# Designing a nanobody against a lipocalin-like protein

The target is a lipocalin-like domain-containing protein from Phycisphaerae: MLRLRSTVALGLLLALPACTTSFRTSDLDGTWIGRDHTINSRGQSVTSKEIVLQVDDNGLINGTTTWALIDGAGGNDGDAPVAGDTEDIIGVFDATSGEFYLVETEERGFWRGRMLSRDRIQAFLVQSGDKPVAAVVRLQRRTD

The starting nanobody, numbered sequentially along its chain: EVQLVESGGGLVQAGGSLRLSCVASGITIRFYLMAWYRQPPGNERDWVATIWYGDTSYADSVKGRFTVSRDNAKNTLYLQMNSLEPEDTATYYCWDANSKIWGQGTLVTVSS

Predicted structure:
Amino acid sequence: MLRLRSTVALGLLLALPACTTSFRTSDLDGTWIGRDHTINSRGQSVTSKEIVLQVDDNGLINGTTTWALIDGAGGNDGDAPVAGDTEDIIGVFDATSGEFYLVETEERGFWRGRMLSRDRIQAFLVQSGDKPVAAVVRLQRRTD
Amino acid sequence: EVQLVESGGGLVQAGGSLRLSCVASGITIRFYLMAWYRQPPGNERDWVATIWYGDTSYADSVKGRFTVSRDNAKNTLYLQMNSLEPEDTATYYCWDANSKIWGQGTLVTVSS
């Protein structure tokens, strides 16, 4: 015991594997909400956002994204402003890295995101073309 | 199938009030972003108000005069319109962001 205390205790601490935290696929499943700034060709807005994700055991995603105008220029729909909408999405989640990608099925919107914790995610929303938009979106898990 | 049916429109004097209703079937409105739009005679459809969970927002032209609300038990969306002006004359539509379904509309005419 004396030899282990004086000689090996520090070595054992240094030899431990690095703490690696991976997520389970179910950790991204659920409803995620937040408010963020958004920029598009009309200008800047503050929007309320919700992402509903159904994630299977293979990391495949089905769900929706919803946004609602809180303040600012509003959405881009040709000549008229739009103050909210819901889009169907599909995507993939890599639970080992915590990274996920979403695509909107009816629009050109693309989301690149990651889990910050089991209760927080961050994503970039980008859409190019006729209705350009970009945002950094930070969302928390909604507990029901 | 999703159906939205507006009612409560009519003729009202300037300064008056009306409450519009939109009864939904085929969806549970509690979970979805719902909105009111209006189309003035000979003009494009304009956004009026949006409700989503506890969040509401309004076009500048109606802020302080109109209130959107819903009764989840009745699956019904409401628009309370106070201090009506002739410029509020339009056909009013409810809209469901998830299904993209519009109602058939209810006409509001505000006379001076």

All structures and binding outcomes here are computed predictions, and experiments might show otherwise.

## Round 1

Problem: What is the predicted binding outcome of p.Lys100Ser in the binder's CDR3?

Solution: A large reduction, so the parent sequence stays. Lys100 forms a salt bridge with target Asp85 and a hydrogen bond to the backbone of target Thr86. With serine, the complex cannot be modelled reliably. A short, neutral side chain probably lacks the reach and charge to anchor this loop.

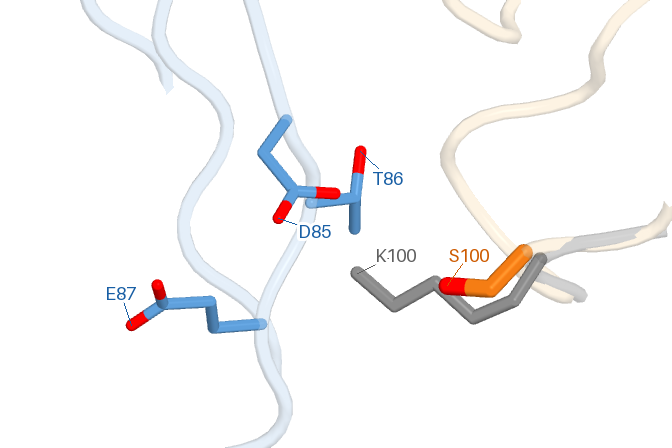
Close-up of p.Lys100Ser by target Asp85, Thr86 and Glu87, with the old side chain gray, the new one orange and target residues blue. Dashes in these pictures mark polar contacts in a single prediction; the text follows the consensus of the predictions, so the two can differ.

## Round 2

Problem: Should p.Trp52Phe in CDR2 be avoided?

Solution: No, it boosts predicted binding and enters the parent sequence. Tryptophan lies across the target's strands, touching Ser48, Lys49, Glu50, Thr66, Trp67 and Ala68. Phenylalanine keeps Glu50, Thr66 and Ala68, while binder Phe31 gains contact with target Arg142. The smaller, wholly nonpolar ring may let the neighboring loops settle more comfortably.

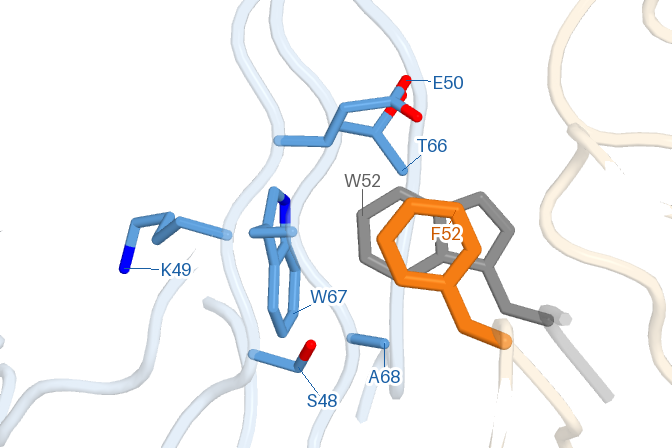
Close-up of p.Trp52Phe with target Ser48, Glu50, Thr66 and Ala68.

## Round 3

Problem: Does p.Ala97Ser/p.Asn98Arg in CDR3 cost us any predicted binding?

Solution: No, it brings a gain, and both mutations are carried forward. Ser97 rests against target Asp85 as alanine does, and adds a hydrogen bond to target Thr86. Asn98 only grazes target Thr64 and Thr86, whereas arginine packs against Thr86. Either change could be responsible.

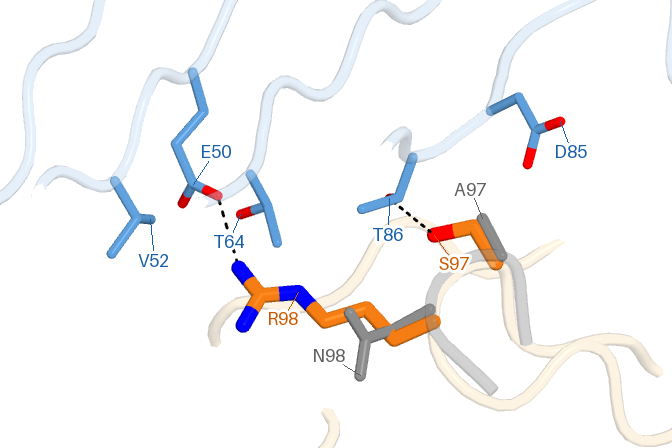
Close-up of p.Ala97Ser/p.Asn98Arg with target Thr64, Asp85 and Thr86.

## Round 4

Problem: What does p.Phe31Tyr in CDR1 do to predicted binding?

Solution: It makes no meaningful difference, and the parent sequence keeps Phe31. Both rings lie against Arg142 in a target loop. Aromatic faces pair well with arginine, and the added hydroxyl appears to contribute little.

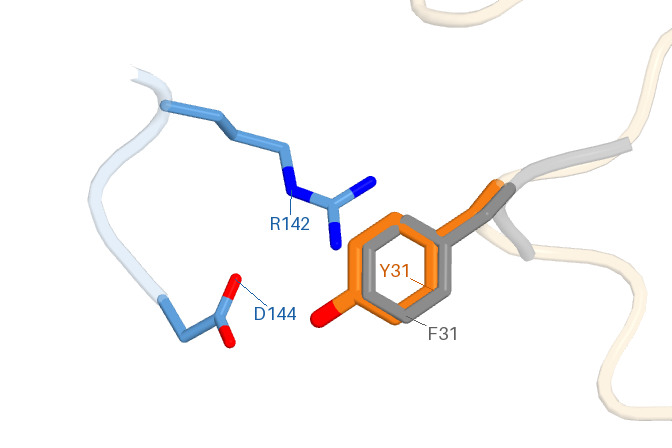
Close-up of p.Phe31Tyr with target Arg142 and Asp144.

## Round 5

Problem: Should we avoid p.Arg98Lys in CDR3?

Solution: Not necessarily; it is predicted to be neutral, so Arg98 stays. Arginine leans on target Thr86, and lysine on target Thr64 instead. Neither forms a salt bridge, and the position seems indifferent to which threonine it touches.

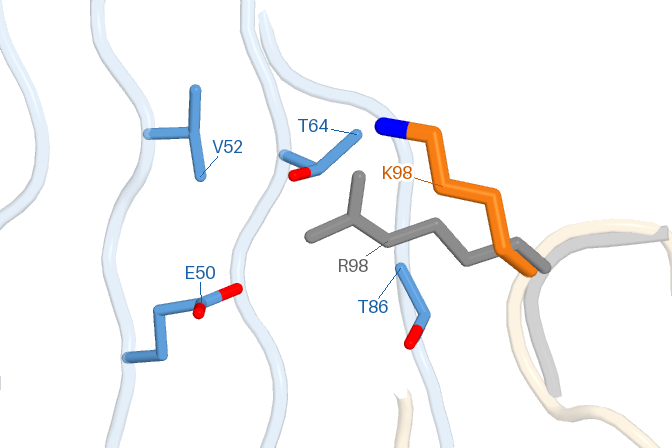
Close-up of p.Arg98Lys with target Thr64 and Thr86.

## Round 6

Problem: Does p.Asp55Asn/p.Ser57Ala in CDR2 carry a cost in predicted binding?

Solution: Yes, binding falls in the model, and the pair is dropped. Asn55 preserves aspartate's hydrogen bond to target Ser48 and its contact with target Ile70, but the salt bridge to target Arg35 becomes a hydrogen bond. Ser57 bonds to the backbone of target Leu69 and packs against Ile70; alanine, lacking the hydroxyl, merely brushes both. The lost charge, the lost backbone bond or both may explain the decline.

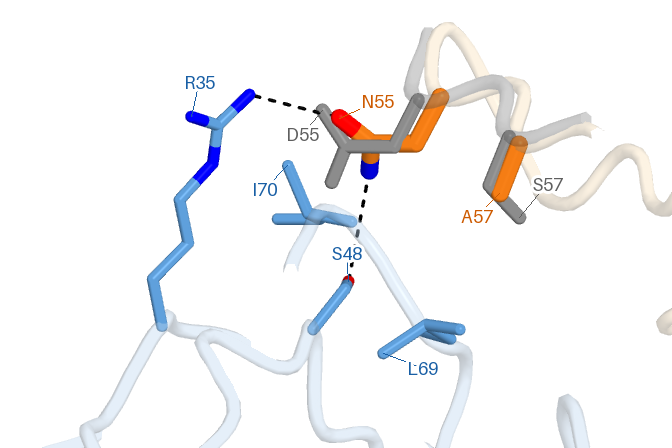
Close-up of p.Asp55Asn/p.Ser57Ala with target Arg35, Ser48, Leu69 and Ile70.

## Round 7

Problem: What is the expected binding outcome of p.Leu33Phe in CDR1?

Solution: A reduction, so Leu33 remains. Leucine sits over the target's small Thr66, Ala68 and Gly84. Phenylalanine gives up Thr66 for target Ala83, and binder Trp95 loses touch with target Pro81. The larger, rigid ring probably fits this patch less well and disturbs nearby packing.

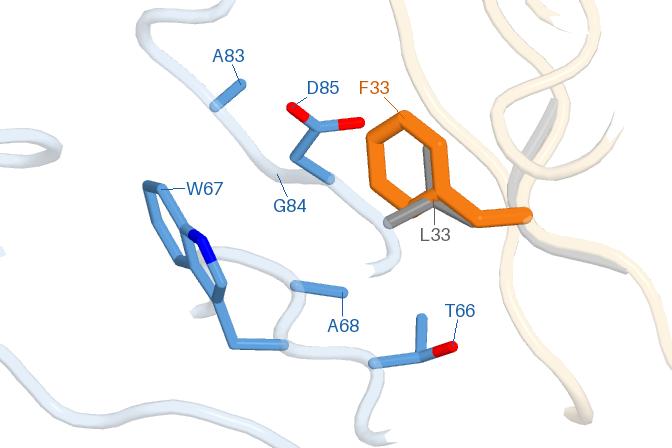
Close-up of p.Leu33Phe with target Thr66, Ala68, Ala83 and Gly84.

## Round 8

Problem: Is p.Ser97Ala/p.Arg98His in CDR3 something to avoid?

Solution: Not necessarily; predicted binding is about the same, and the parent sequence stands. Ala97 still touches target Asp85 but cannot make serine's hydrogen bond to target Thr86. His98 only skims target Thr64 and Thr86, losing arginine's closer contact with the latter. These Thr86 contacts therefore look dispensable, and do not fully explain the gain in round 3.

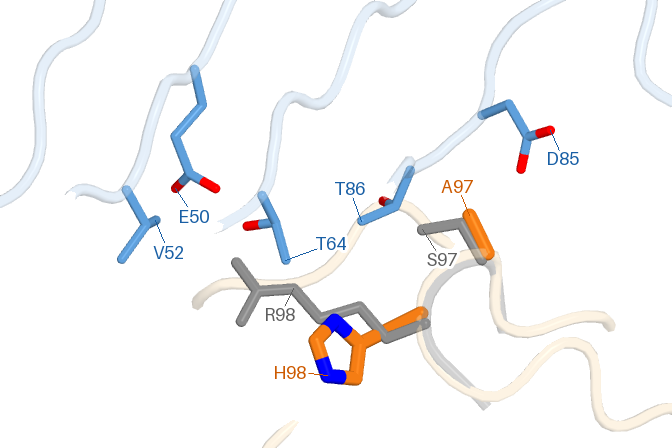
Close-up of p.Ser97Ala/p.Arg98His with target Thr64, Asp85 and Thr86.

## Round 9

Problem: Does p.Leu33Glu/p.Thr50Trp, in CDR1 and CDR2, cost us any predicted binding?

Solution: Yes, a great deal, and neither mutation is kept. In the parent sequence, Leu33 covers target Thr66, Ala68 and Gly84, while Thr50 just reaches target Ala83. The variant has no dependable modelled placement. Glutamate may bury a charge on an uncharged patch, and tryptophan may be too bulky, but their effects cannot be separated.

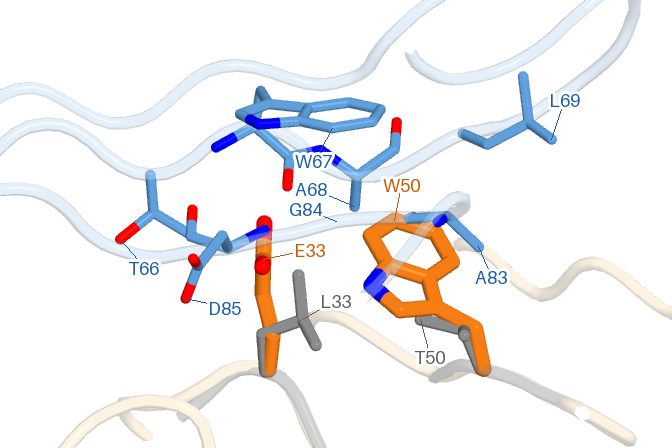
Close-up of p.Leu33Glu/p.Thr50Trp laid onto the parent sequence's pose, with target Thr66, Ala68, Ala83 and Gly84.

## Round 10

Problem: How does predicted binding respond to p.Tyr53Asn/p.Lys100Ala, in CDR2 and CDR3?

Solution: It falls sharply, and the pair is discarded. Tyr53 packs against target Ile33, Glu50 and Arg142 and hydrogen-bonds to the last two; asparagine makes only glancing contact. Ala100 loses lysine's hold on target Asp85 and Thr86. Binder Trp47 and Trp95 also separate from target Val82 and Pro81, respectively. Given round 1, losing the lysine could suffice, so the tyrosine's share is uncertain.

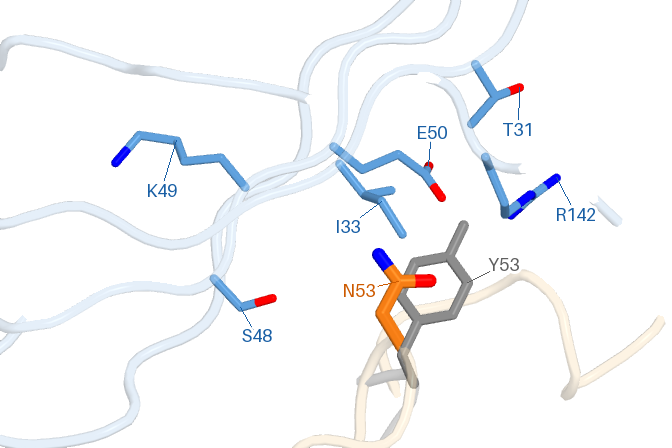
Close-up of p.Tyr53Asn with target Ile33, Glu50 and Arg142.

## Round 11

Problem: Should p.Tyr53Thr/p.Asp55Gly in CDR2 be avoided?

Solution: Yes, predicted binding drops steeply, so the parent sequence is unchanged. Thr53 retains a hydrogen bond to target Glu50 but loses the tyrosine's packing and its bond to target Arg142. Gly55 gives up aspartate's links to target Arg35, Ser48 and Ile70. Binder Phe31 also leaves target Arg142, and binder Trp47 leaves target Val82. Shortening both side chains probably loosens this whole region, though neither is tested alone.

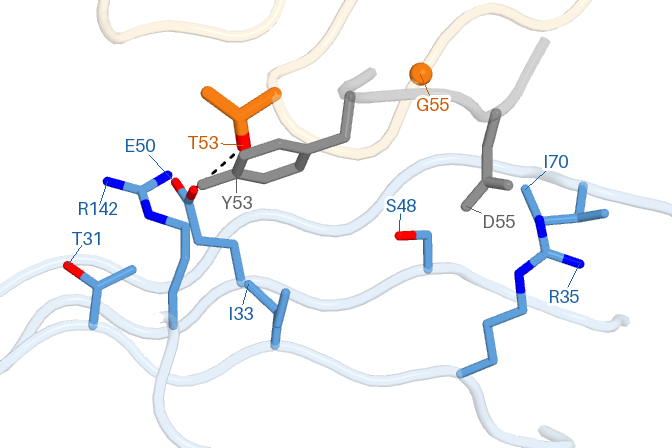
Close-up of p.Tyr53Thr/p.Asp55Gly with target Ile33, Arg35, Ser48, Glu50 and Arg142.

## Round 12

Problem: Is any predicted binding lost with p.Trp95Asn/p.Arg98Gln in CDR3?

Solution: Yes, and the pair is set aside. Trp95 packs against target Pro81 and Asp85, while the much smaller asparagine makes no lasting contact. Gln98 touches target Thr86 as arginine does. Since position 98 tolerates other changes, the missing tryptophan is the likelier cause, although glutamine cannot be ruled out.

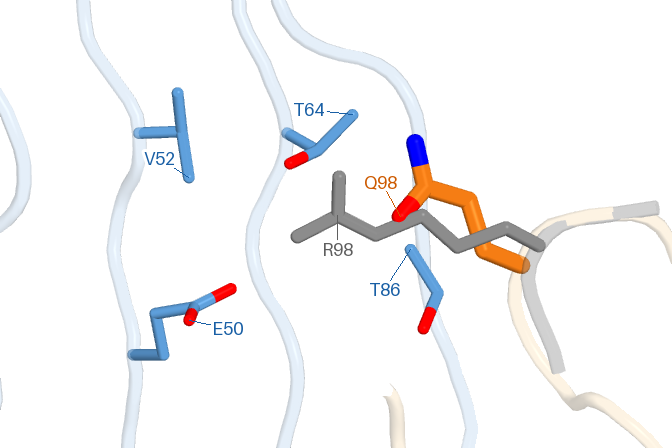
Close-up of p.Arg98Gln with target Thr64 and Thr86.

## Round 13

Problem: What is the modelled binding outcome of p.Ser97His in CDR3?

Solution: A large reduction; Ser97 stays. Histidine trades serine's contacts with target Asp85 and Thr86 for a hydrogen bond to the backbone of target Gly84. Binder Lys100 loses its bond to the Thr86 backbone, and binder Trp47 and Trp95 lose target Val82 and Pro81. Because alanine is tolerated here, the likely trouble is bulk that displaces neighboring side chains.

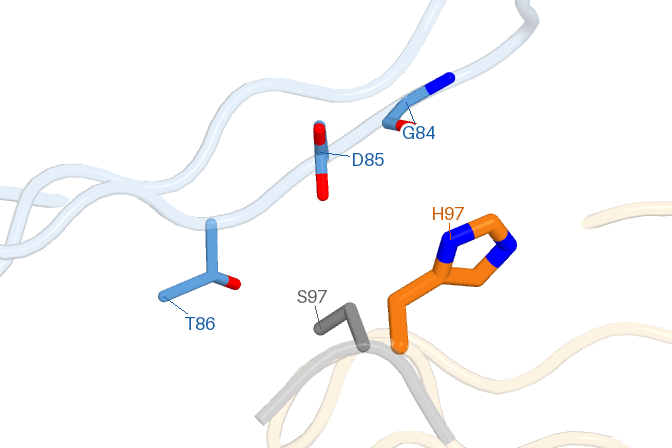
Close-up of p.Ser97His with target Gly84, Asp85 and Thr86.

## Round 14

Problem: Should we steer clear of p.Phe52Tyr in CDR2?

Solution: Yes, predicted binding is far weaker, and Phe52 is retained. Tyrosine keeps the packing against target Glu50, Thr66 and Ala68 and adds a hydrogen bond to Glu50. However, binder Phe31 loses target Arg142, and binder Tyr53 loses target Ile33. Accommodating the hydroxyl may shift those neighbors, costing more than the new bond returns.

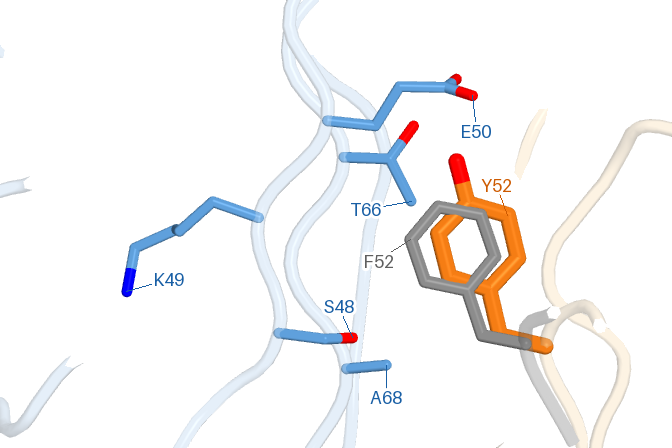
Close-up of p.Phe52Tyr with target Glu50, Thr66 and Ala68.

## Round 15

Problem: Does p.Tyr32Arg/p.Ser57Asn, in CDR1 and CDR2, cost us any predicted binding?

Solution: No, it brings a gain, and both mutations join the parent sequence. Neither tyrosine nor arginine at position 32 holds a stable target contact. Asn57 keeps serine's hydrogen bond to the backbone of target Leu69. Binder residues 55 and 57 both lose target Ile70, and binder Leu33 exchanges target Ala68 for Asp85. These contacts do not explain the improvement or show which mutation supplies it.

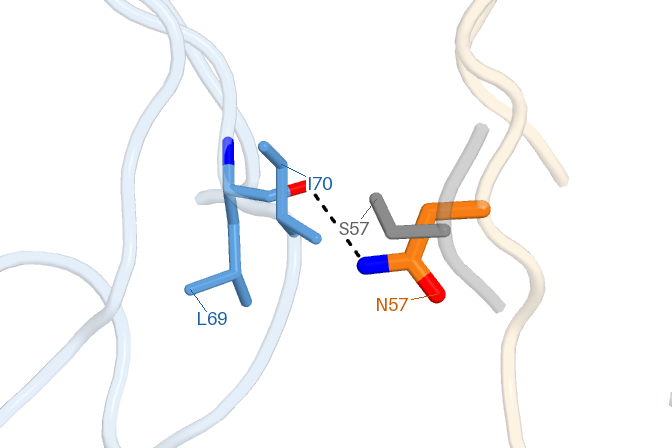
Close-up of p.Ser57Asn with target Leu69 and Ile70.

## Round 16

Problem: What is the predicted binding outcome of p.Phe31Tyr in CDR1 of the updated parent sequence?

Solution: No meaningful shift, so Phe31 stays. As in round 4, either ring rests against target Arg142. Binder Asp55 regains target Ile70 without evident benefit, suggesting that this contact matters little.

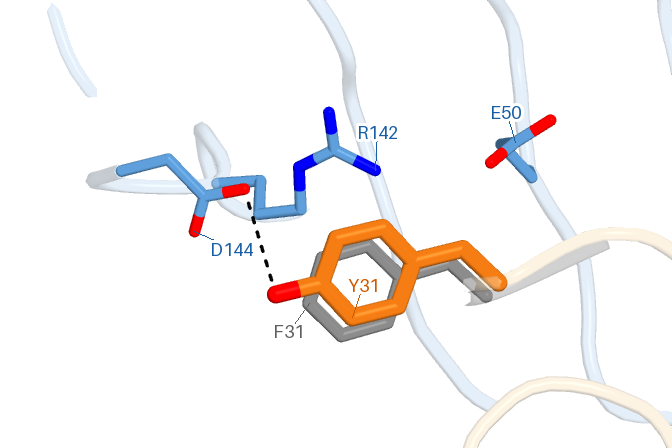
Close-up of p.Phe31Tyr with target Glu50, Arg142 and Asp144.

## Round 17

Problem: Should p.Thr28Ala/p.Met34Leu in CDR1 be avoided?

Solution: Not necessarily; predicted binding holds level, and the parent sequence is kept. Neither position consistently touches the target before or after mutation, which probably explains the tolerance. Binder Asp55 again picks up target Ile70 to no apparent effect.

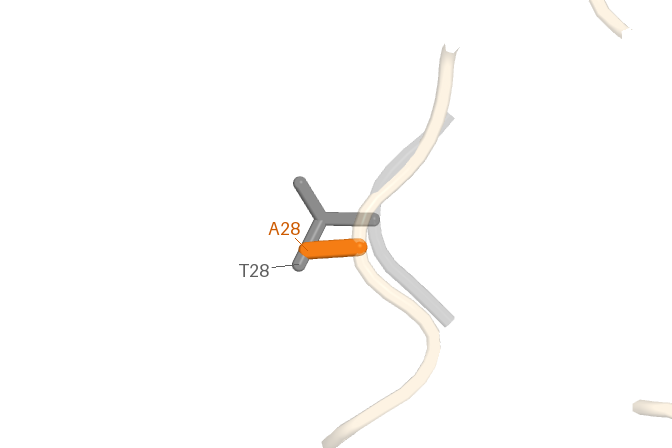
Close-up of p.Thr28Ala, with no target residue near enough to draw.

## What this target wants from a binder

The best design emerges from round 15 and carries p.Tyr32Arg/p.Trp52Phe/p.Ser57Asn/p.Ala97Ser/p.Asn98Arg. It is predicted to bind far better than the starting nanobody, with a confidently modelled interface.

Its sequence is: EVQLVESGGGLVQAGGSLRLSCVASGITIRFRLMAWYRQPPGNERDWVATIFYGDTNYADSVKGRFTVSRDNAKNTLYLQMNSLEPEDTATYYCWDSRSKIWGQGTLVTVSS

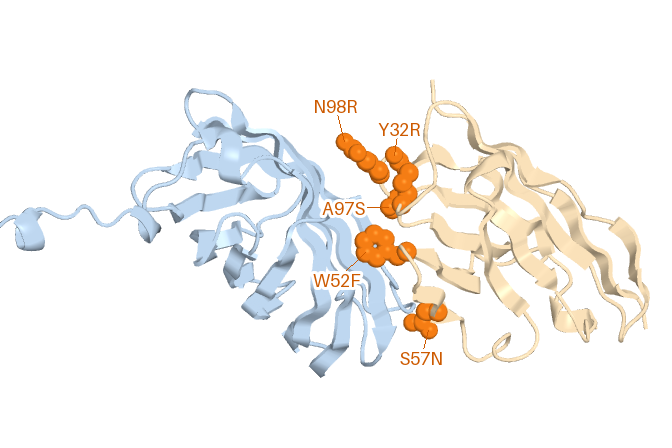
The whole final complex, with the target pale blue, the binder pale orange and side chains that differ from the start as orange spheres.

In the binder's CDR3, the predictions favor a long, positive Lys100 that pairs with target Asp85 and reaches the Thr86 backbone. They also favor a small residue at 97 and, less certainly, a large aromatic at 95, both against Asp85. Position 98 is more permissive.

At the target's strands, the predictions prefer a medium-sized aliphatic Leu33 and a nonpolar Phe52, with framework Trp47 resting on nearby target Ala83. Binder Tyr53 offers a ring and hydrogen bonds to target Glu50 and Arg142, acidic Asp55 complements target Arg35, and polar Asn57 bonds to the backbone of target Leu69. Support for those three comes from paired mutations only. At binder position 31, phenylalanine and tyrosine suit target Arg142 about equally.

The predictions argue against shortening and neutralizing binder Lys100, stripping back Tyr53 and Asp55 together, or adding bulk at 33, 52 or 97. Even a new hydrogen bond can accompany much weaker predicted binding when neighboring contacts are lost.